A tryptophan, with its broad indole ring, was the landmark of this mostly helical site on the TetR-like C-terminal domain-containing protein from Microbispora bryophytorum.

Target sequence: MRETADPVTDLMALCRAYRRNALANTSLYATMLGFTPTSDDQRWGAQALQAPLSAIRRCLASGRFRPAEPLLLAHQAWCGVHGLVTLEFGGYFFPSSLAEQCFEGLLRDFAVGAGDTVEAAARSLEASRSSRPGPAAAV

Starting minibinder, 63 residues: MSKKEKKKEELKKLKKKLRKVAYEFQDALMKSGVSEDPEKWEKKAKKLEKEDEKLQKKIDELQ

Folding the sequences together gives this model.
Amino acid sequence: MRETADPVTDLMALCRAYRRNALANTSLYATMLGFTPTSDDQRWGAQALQAPLSAIRRCLASGRFRPAEPLLLAHQAWCGVHGLVTLEFGGYFFPSSLAEQCFEGLLRDFAVGAGDTVEAAARSLEASRSSRPGPAAAV
Amino acid sequence: MSKKEKKKEELKKLKKKLRKVAYEFQDALMKSGVSEDPEKWEKKAKKLEKEDEKLQKKIDELQ
Repeated sequence: MRETADPVTDLMALCRAYRRNALANTSLYATMLGFTPTSDDQRWGAQALQAPLSAIRRCLASGRFRPAEPLLLAHQAWCGVHGLVTLEFGGYFFPSSLAEQCFEGLLRDFAVGAGDTVEAAARSLEASRSSRPGPAAAV
Repeated sequence: MSKKEKKKEELKKLKKKLRKVAYEFQDALMKSGVSEDPEKWEKKAKKLEKEDEKLQKKIDELQ
């Protein structure tokens, strides 16, 4: 199974999977937050980022995103999703339905801020709601 | 080798194991979005959750 033809959809689907699985395992997520990274942890974290980096590099190569440092974009996306997830499982959204709206807005605004058009970002956002990244694109 | 020194060494070992569990979770979390078998990731996460709980209990008993 391949990545889709739409790299922005793929990036957004990665973020959705991250959020869904972090919220399903909040005790582990809290344990993960409890450690100060060592240099070994940072190296392993960089290896873990290769999947989102691959998606971002495809977004850049397609011309959908303006030229930018892929690692910076990956960290910016991570900051947004991490912050939302942390606030969400901490119970800080009032009403709780705002968490979903905020997440959708984060994904859309990230893509547009990176250079995507509003219309293309909206199409990719919709497509990502039913998309699950296919097998083995990252061999 | 005092009992206190052995207890301190055991605590260090447990915290190192807990750090590895946390790190494996971070790796699995990032891979869940590109996995050929996302259910395999979910099963691994639940296994890590059980290991996390076990290690936390042992650490609490020593402190």

That tryptophan, target W78, belonged to a hydrophobic surface with Y18, M32 and F35, flanked by D41 and W44. The binder laid its first helix along this surface, while its second reached target L28 and T31. All structures and binding outcomes here came from computation, and none was measured. Each mutant was made from the incumbent, the best design so far, and compared with it.

## Mutant 1: positions 25, 38, 48

F25->Y altered a ring lying against target N25, L28, Y29 and M32, P38->M a residue with no steady contact, and L48->F a neighbour of target L28. The mutant ranked far lower and could not be placed reliably. The added hydroxyl may have been costly to bury, but there were no contacts to check.

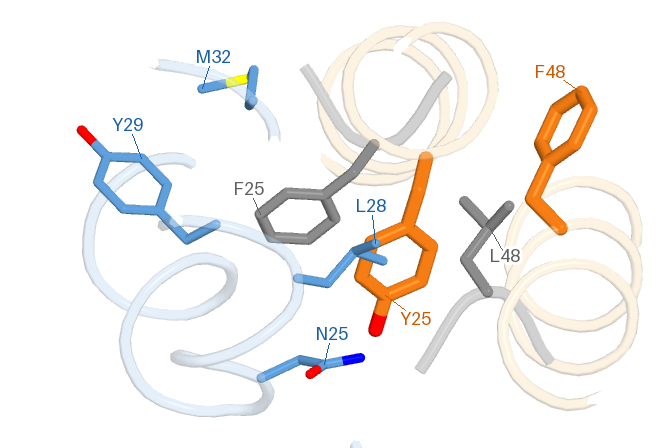
F25->Y and L48->F, with old side chains gray, new ones orange, and target N25, L28, Y29 and M32 blue. The close-ups each come from a single predicted structure, whose polar contacts are dashed; the text follows the consensus of the predictions, so the two can differ.

## Mutant 2: positions 29, 30, 42

The mutations were L29->A, M30->W and E42->L. The leucine had touched target Y18, N21, A22 and Y29, the methionine target Y18, A48, L49 and W78, and the glutamate had paired with target R132. The modelled interface improved greatly, making this the incumbent.

Binder W30 lay against target L14, C15, Y18, P52 and W78 and hydrogen-bonded to the A48 backbone. Binder A29 kept target Y18 and N21, while L42 only grazed the latter. The indole, offering both nonpolar surface and a hydrogen-bond donor, plausibly filled the site better, though no mutation was tested alone.

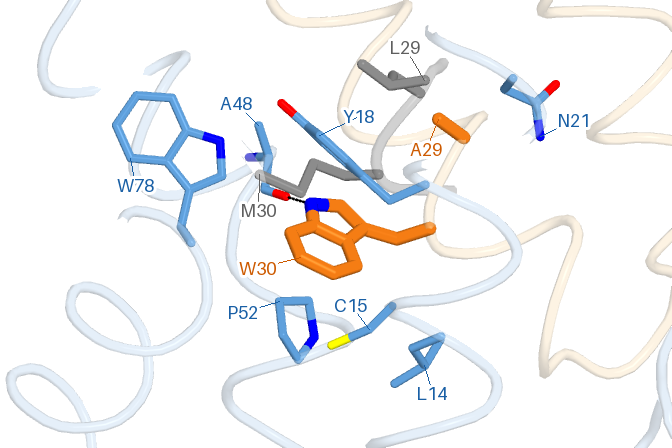
M30->W and L29->A beside target L14, Y18, A48, P52 and W78.

## Mutant 3: positions 20, 23, 38

K20->R, Y23->R and P38->R introduced arginines. The lysine had touched target W44, the tyrosine target D41, W44 and G45, and the proline target M1. This was a much poorer predicted binder. Binder R23 kept only target W44, suggesting that a flexible cation could not replace the tyrosine's ring and hydrogen bond.

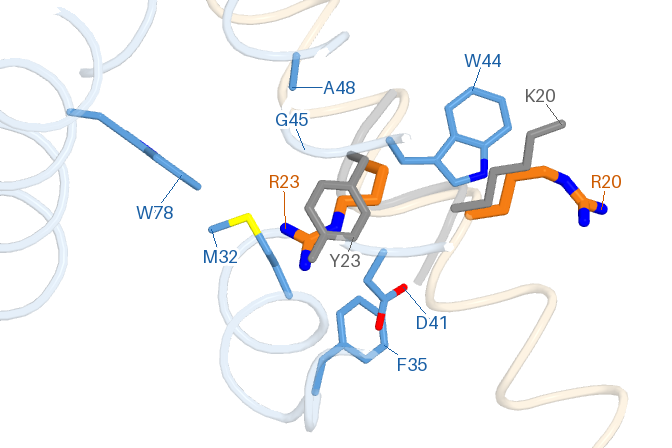
Y23->R and K20->R near target D41, W44 and G45.

## Mutant 4: positions 29, 49, 52

A29->L restored leucine beside target Y18 and N21, while E49->N and D52->N neutralized acids touching target N25 and target L28 and T31, respectively. The design ranked lower. The leucine regained target A22 and Y29, but binder F25 lost target N21 and A22, so the two side chains may have competed for room.

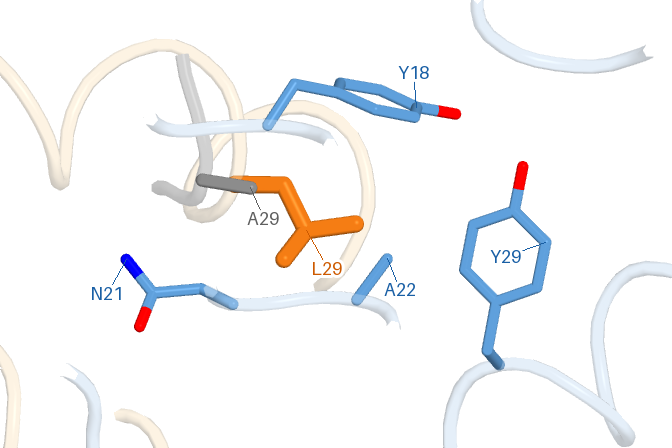
A29->L among target Y18, N21, A22 and Y29.

## Mutant 5: positions 20, 30, 32

K20->I changed a neighbour of target W44, W30->E replaced the indole beside target Y18 and W78, and S32->I removed a hydroxyl bonded to target N21. The ranking fell steeply, and no dependable complex emerged. A carboxylate among hydrophobic residues was a likely liability.

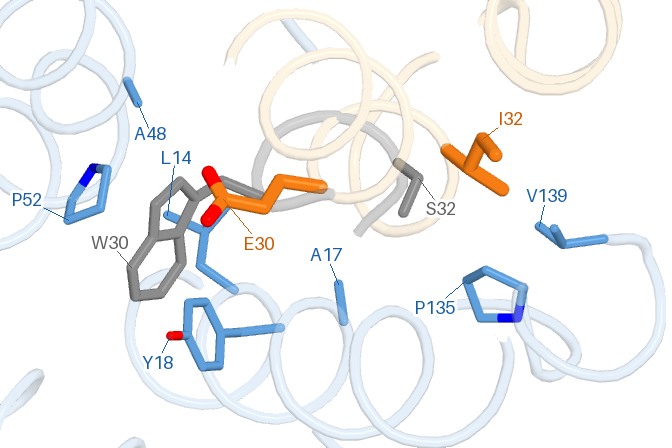
W30->E and S32->I with target L14, A17, Y18 and P52.

## Mutant 6: positions 23, 26, 49

Y23->H and Q26->N replaced the hydrogen-bond partners of target D41 and W78, and E49->D shortened a residue touching target N25. This mutant ranked far below the incumbent. Its placement was uncertain, perhaps because the shorter side chains could not reach their partners.

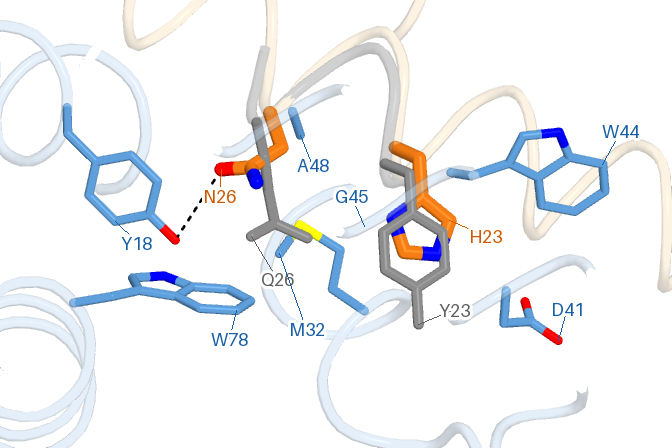
Y23->H and Q26->N near target Y18, D41, W44 and W78.

## Mutant 7: positions 20, 23, 46

Y23->F deleted the hydroxyl bonded to target D41, alongside K20->R next to target W44 and K46->P, where lysine had brushed target A24 and N25. The modelled interface deteriorated sharply. Binder F23 still packed extensively, but binder K16 lost its salt bridge to target D40. Either the missing hydroxyl or a proline within the second helix could have been responsible.

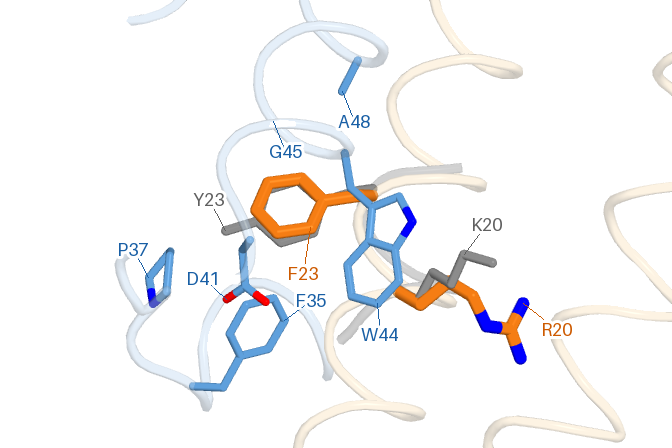
Y23->F and K20->R beside target P37, D41, W44 and G45.

## Mutant 8: positions 16, 23, 26

K16->R altered the lysine paired with target D40, while Y23->D and Q26->D replaced the partners of target D41 and W78. The result was a far poorer predicted binder with no reliable placement. Aspartate probably faced repulsion from target D41 at position 23 and unfavorable burial at 26.

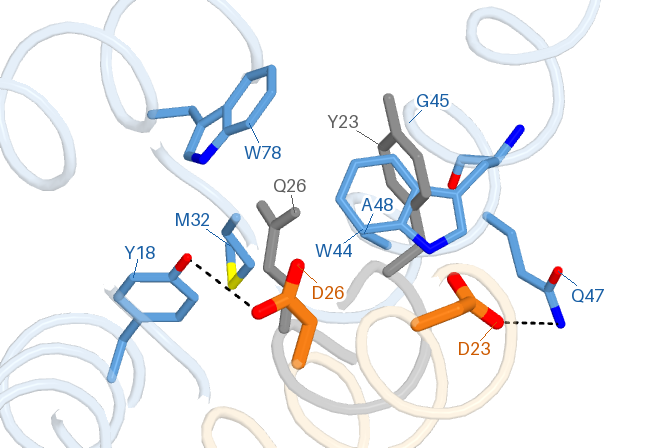
Q26->D and Y23->D with target Y18, M32, W44 and W78.

## Mutant 9: positions 22, 48, 49

A22->E put an acid where alanine had met target M32 and F35. With it came L48->R, at a faint contact with target L28, and E49->P, beside target N25. The mutant ranked much lower. Binder E22 hydrogen-bonded to target T31, but binder D52 lost its own bond there. Charge against nonpolar residues and a helical proline were both plausible costs.

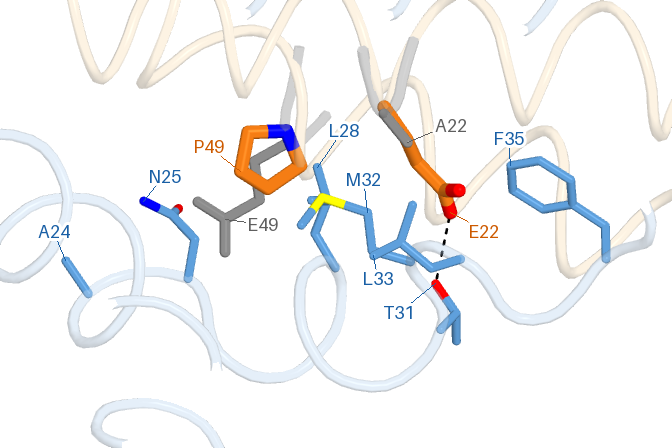
A22->E and E49->P near target N25, L28, T31 and M32.

## Mutant 10: positions 19, 35, 45

R19->G removed a side chain that lay on target F35 and paired with D41. S35->M changed a loop residue backbone-bonded to target M1, and A45->L enlarged one grazing target N21 and N25. The modelled interface deteriorated. Binder L45 settled against target N21, but that apparently could not offset the lost salt bridge and glycine's weak preference for helices.

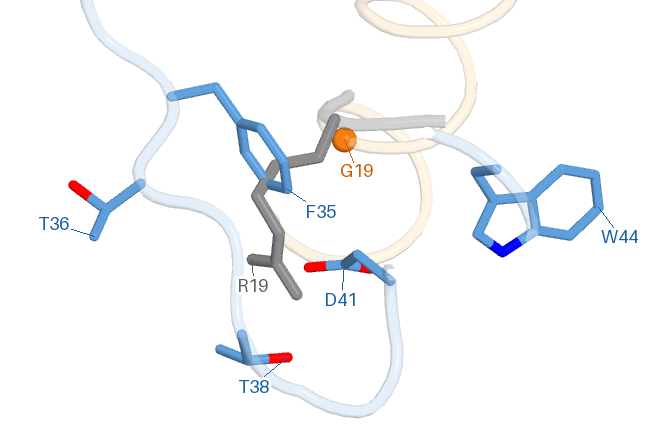
R19->G beside target F35, T36, T38 and D41.

## Mutant 11: positions 26, 35, 45

Q26->V replaced a glutamine that touched target Y18 and M32 and hydrogen-bonded to W78. S35->P and A45->I changed the residues near target M1 and N21. The mutant ranked higher, and all three mutations were carried forward.

Binder V26 rested on target A48 and W78, and binder I45 on target N21, while the proline only brushed target R2. Nonpolar packing may have more than repaid the lost hydrogen bonds, though the credit could not be divided.

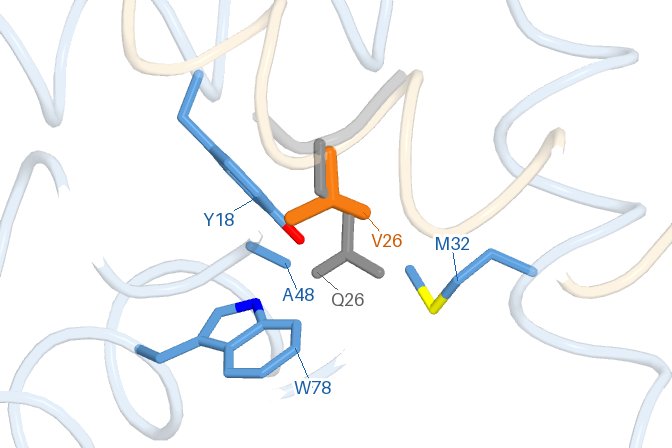
Q26->V among target Y18, M32, A48 and W78.

## Mutant 12: positions 19, 20, 42

R19->K changed the partner of target F35 and D41, K20->A trimmed a neighbour of target W44, and L42->F enlarged one of target A136. The design ranked far lower. Yet binder K19 kept the salt bridge, and the other two retained their neighbours, so the contacts did not explain the fall.

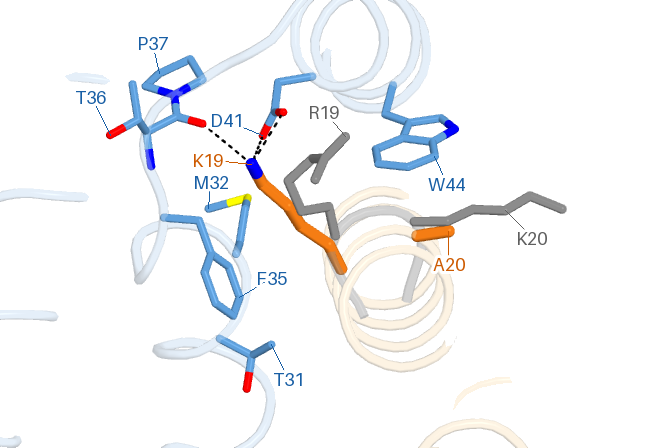
R19->K and K20->A with target F35, T36, D41 and W44.

## Mutant 13: positions 23, 26, 30

Y23->I removed the ring on target F35, D41, W44 and G45, while V26->A and W30->Y shrank two partners of target A48 and W78. This was a poorer predicted binder. The isoleucine held only target W44, the alanine made glancing contacts, and binder Y30 lacked the indole's backbone hydrogen bond. Together they probably underfilled the site.

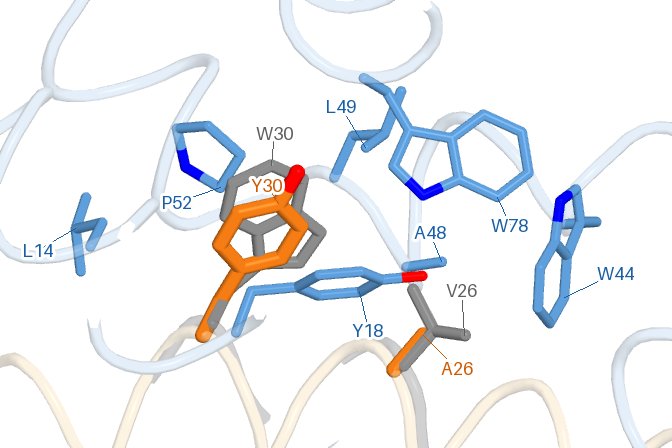
W30->Y and V26->A near target Y18, A48, P52 and W78.

## Mutant 14: positions 18, 26, 49

L18->I altered a contact with target T31, V26->M those with target A48 and W78, and E49->S one with target L28. The modelled interface deteriorated badly. The binder shifted, its methionine reaching target L33 and W78 while its R19, A22 and Y23 left target F35. The longer side chain may have pushed the helix out of position.

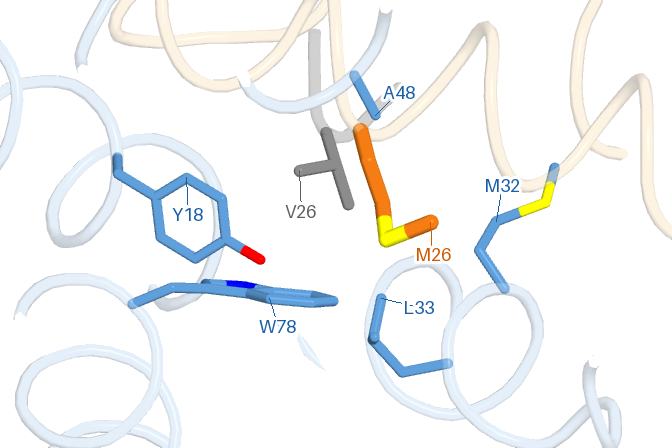
V26->M beside target M32, L33, A48 and W78.

## Mutant 15: positions 19, 35, 48

R19->M removed the charge paired with target D41, joined by P35->A, at a slight contact with target R2, and L48->R, on target L28. The mutant fell far below the incumbent. Binder M19 touched target F35, P37 and D41, but binder Y23 lost its hydrogen bond and R48 scarcely reached target L28. A disturbed polar network around target D41 was one possible cause.

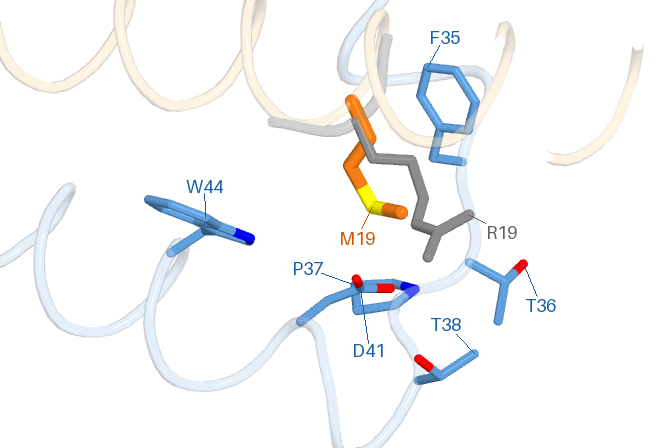
R19->M with target F35, P37 and D41.

## Mutant 16: positions 22, 34, 52

A22->W enlarged the alanine on target M32 and F35. V34->Q changed a loop residue grazing target L14, and D52->H replaced an acid that touched target L28 and hydrogen-bonded to T31. This was a better predicted binder and became the incumbent.

Binder W22 spanned target L28, Y29, M32, F35 and W78 and hydrogen-bonded to the Y29 backbone. The histidine lay against target L28 and T31, and the glutamine remained peripheral. Again an indole seemed to suit a hydrophobic patch with an available backbone carbonyl, although its effect was not isolated.

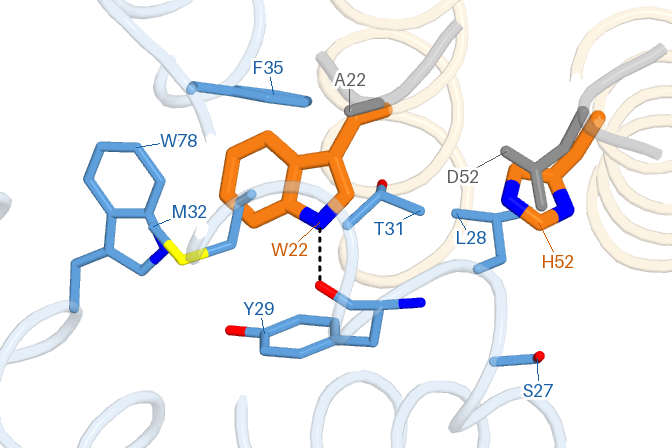
A22->W and D52->H among target L28, Y29, T31, M32, F35 and W78.

## Mutant 17: positions 25, 29, 42

F25->H changed the ring covering target N21, A22, N25, L28 and Y29. It came with A29->E, against target Y18, and L42->Y, near target N21 and P135. The ranking dropped sharply. Binder H25 kept only target L28, and although binder E29 bonded to the target A22 backbone, both binder W22 and W30 lost their backbone bonds. Added polarity likely unsettled the packing.

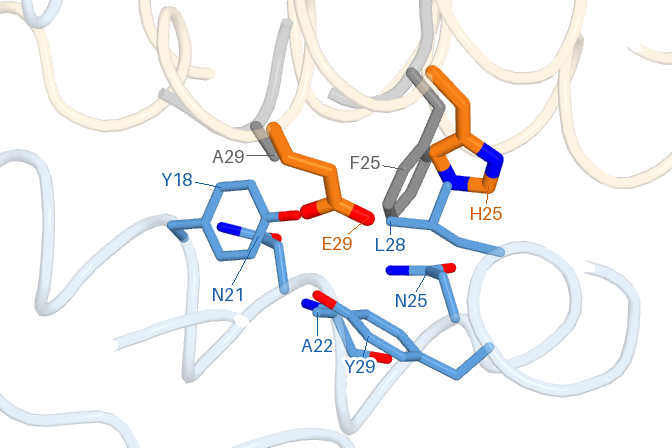
A29->E and F25->H near target Y18, N21, A22 and L28.

## Mutant 18: positions 16, 19, 23

K16->R, R19->F and Y23->R reworked the binder's polar links, the first to target D40 and the others to target D41. The mutant ranked lower. Binder R16 took over the salt bridge to target D41 and binder F19 stayed on target F35, but binder R23 touched only target W44. The relocated charge apparently did not make up for the lost bonds and packing.

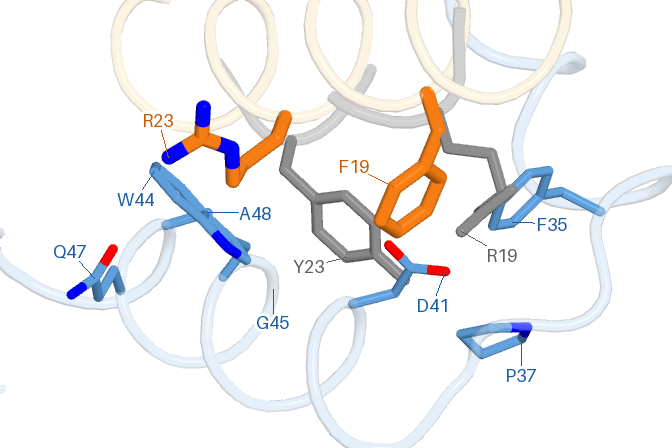
R19->F and Y23->R beside target F35, D41 and W44.

## Mutant 19: positions 18, 27, 31

L18->F enlarged a residue skimming target F35, D27->K reversed a charge beside target A48, and K31->G removed a side chain on target A51. The modelled interface deteriorated greatly. The phenylalanine met target F35, but the binder moved and its W22 lost target L28, F35 and the bond to Y29. Crowding, or a helix loosened by glycine, may have contributed.

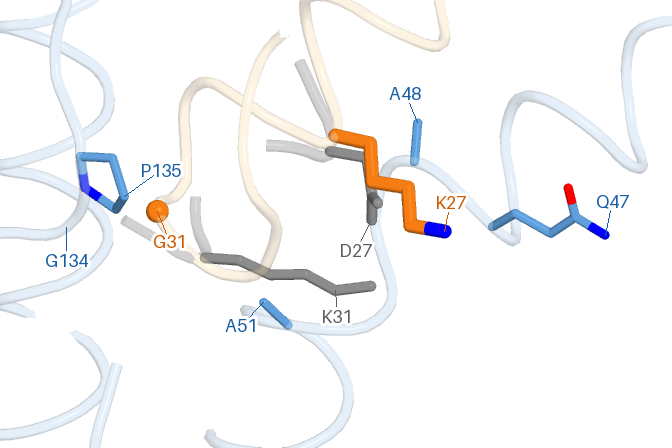
D27->K and K31->G with target Q47, A48 and A51.

## What the predictions favored

The best design was mutant 16, which ranked far above the start and had a confidently modelled interface. It carried A22->W, Q26->V, L29->A, M30->W, V34->Q, S35->P, E42->L, A45->I and D52->H.

Final sequence: MSKKEKKKEELKKLKKKLRKVWYEFVDAAWKSGQPEDPEKWLKKIKKLEKEHEKLQKKIDELQ

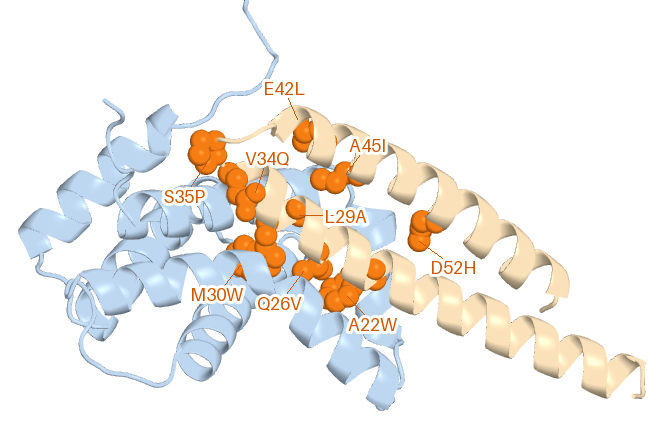
The final complex, with the target pale blue, the binder pale orange and side chains that differ from the start as orange spheres.

The predictions favored a first helix presenting large aromatics interspersed with compact nonpolar residues. Binder W22 and W30 both reached target W78, each combining broad packing with a hydrogen bond to the target backbone. Binder F25 covered the neighbouring surface, with V26 and A29 fitting against target Y18.

At the acidic edge, the favored arrangement had binder K16 paired with target D40, binder R19 paired with target D41, and binder Y23 bonded to target D41 while lying on W44. Binder S32 and I45 added support at target N21, as did binder H52 at target L28 and T31.

Because mutations came in groups, preferences at single positions remained inferences. With that caution, the predictions argued against acids at binder positions 22, 26, 29 and 30, a long side chain at 26, replacing R19, Y23 or F25, and introducing proline or glycine into the helices.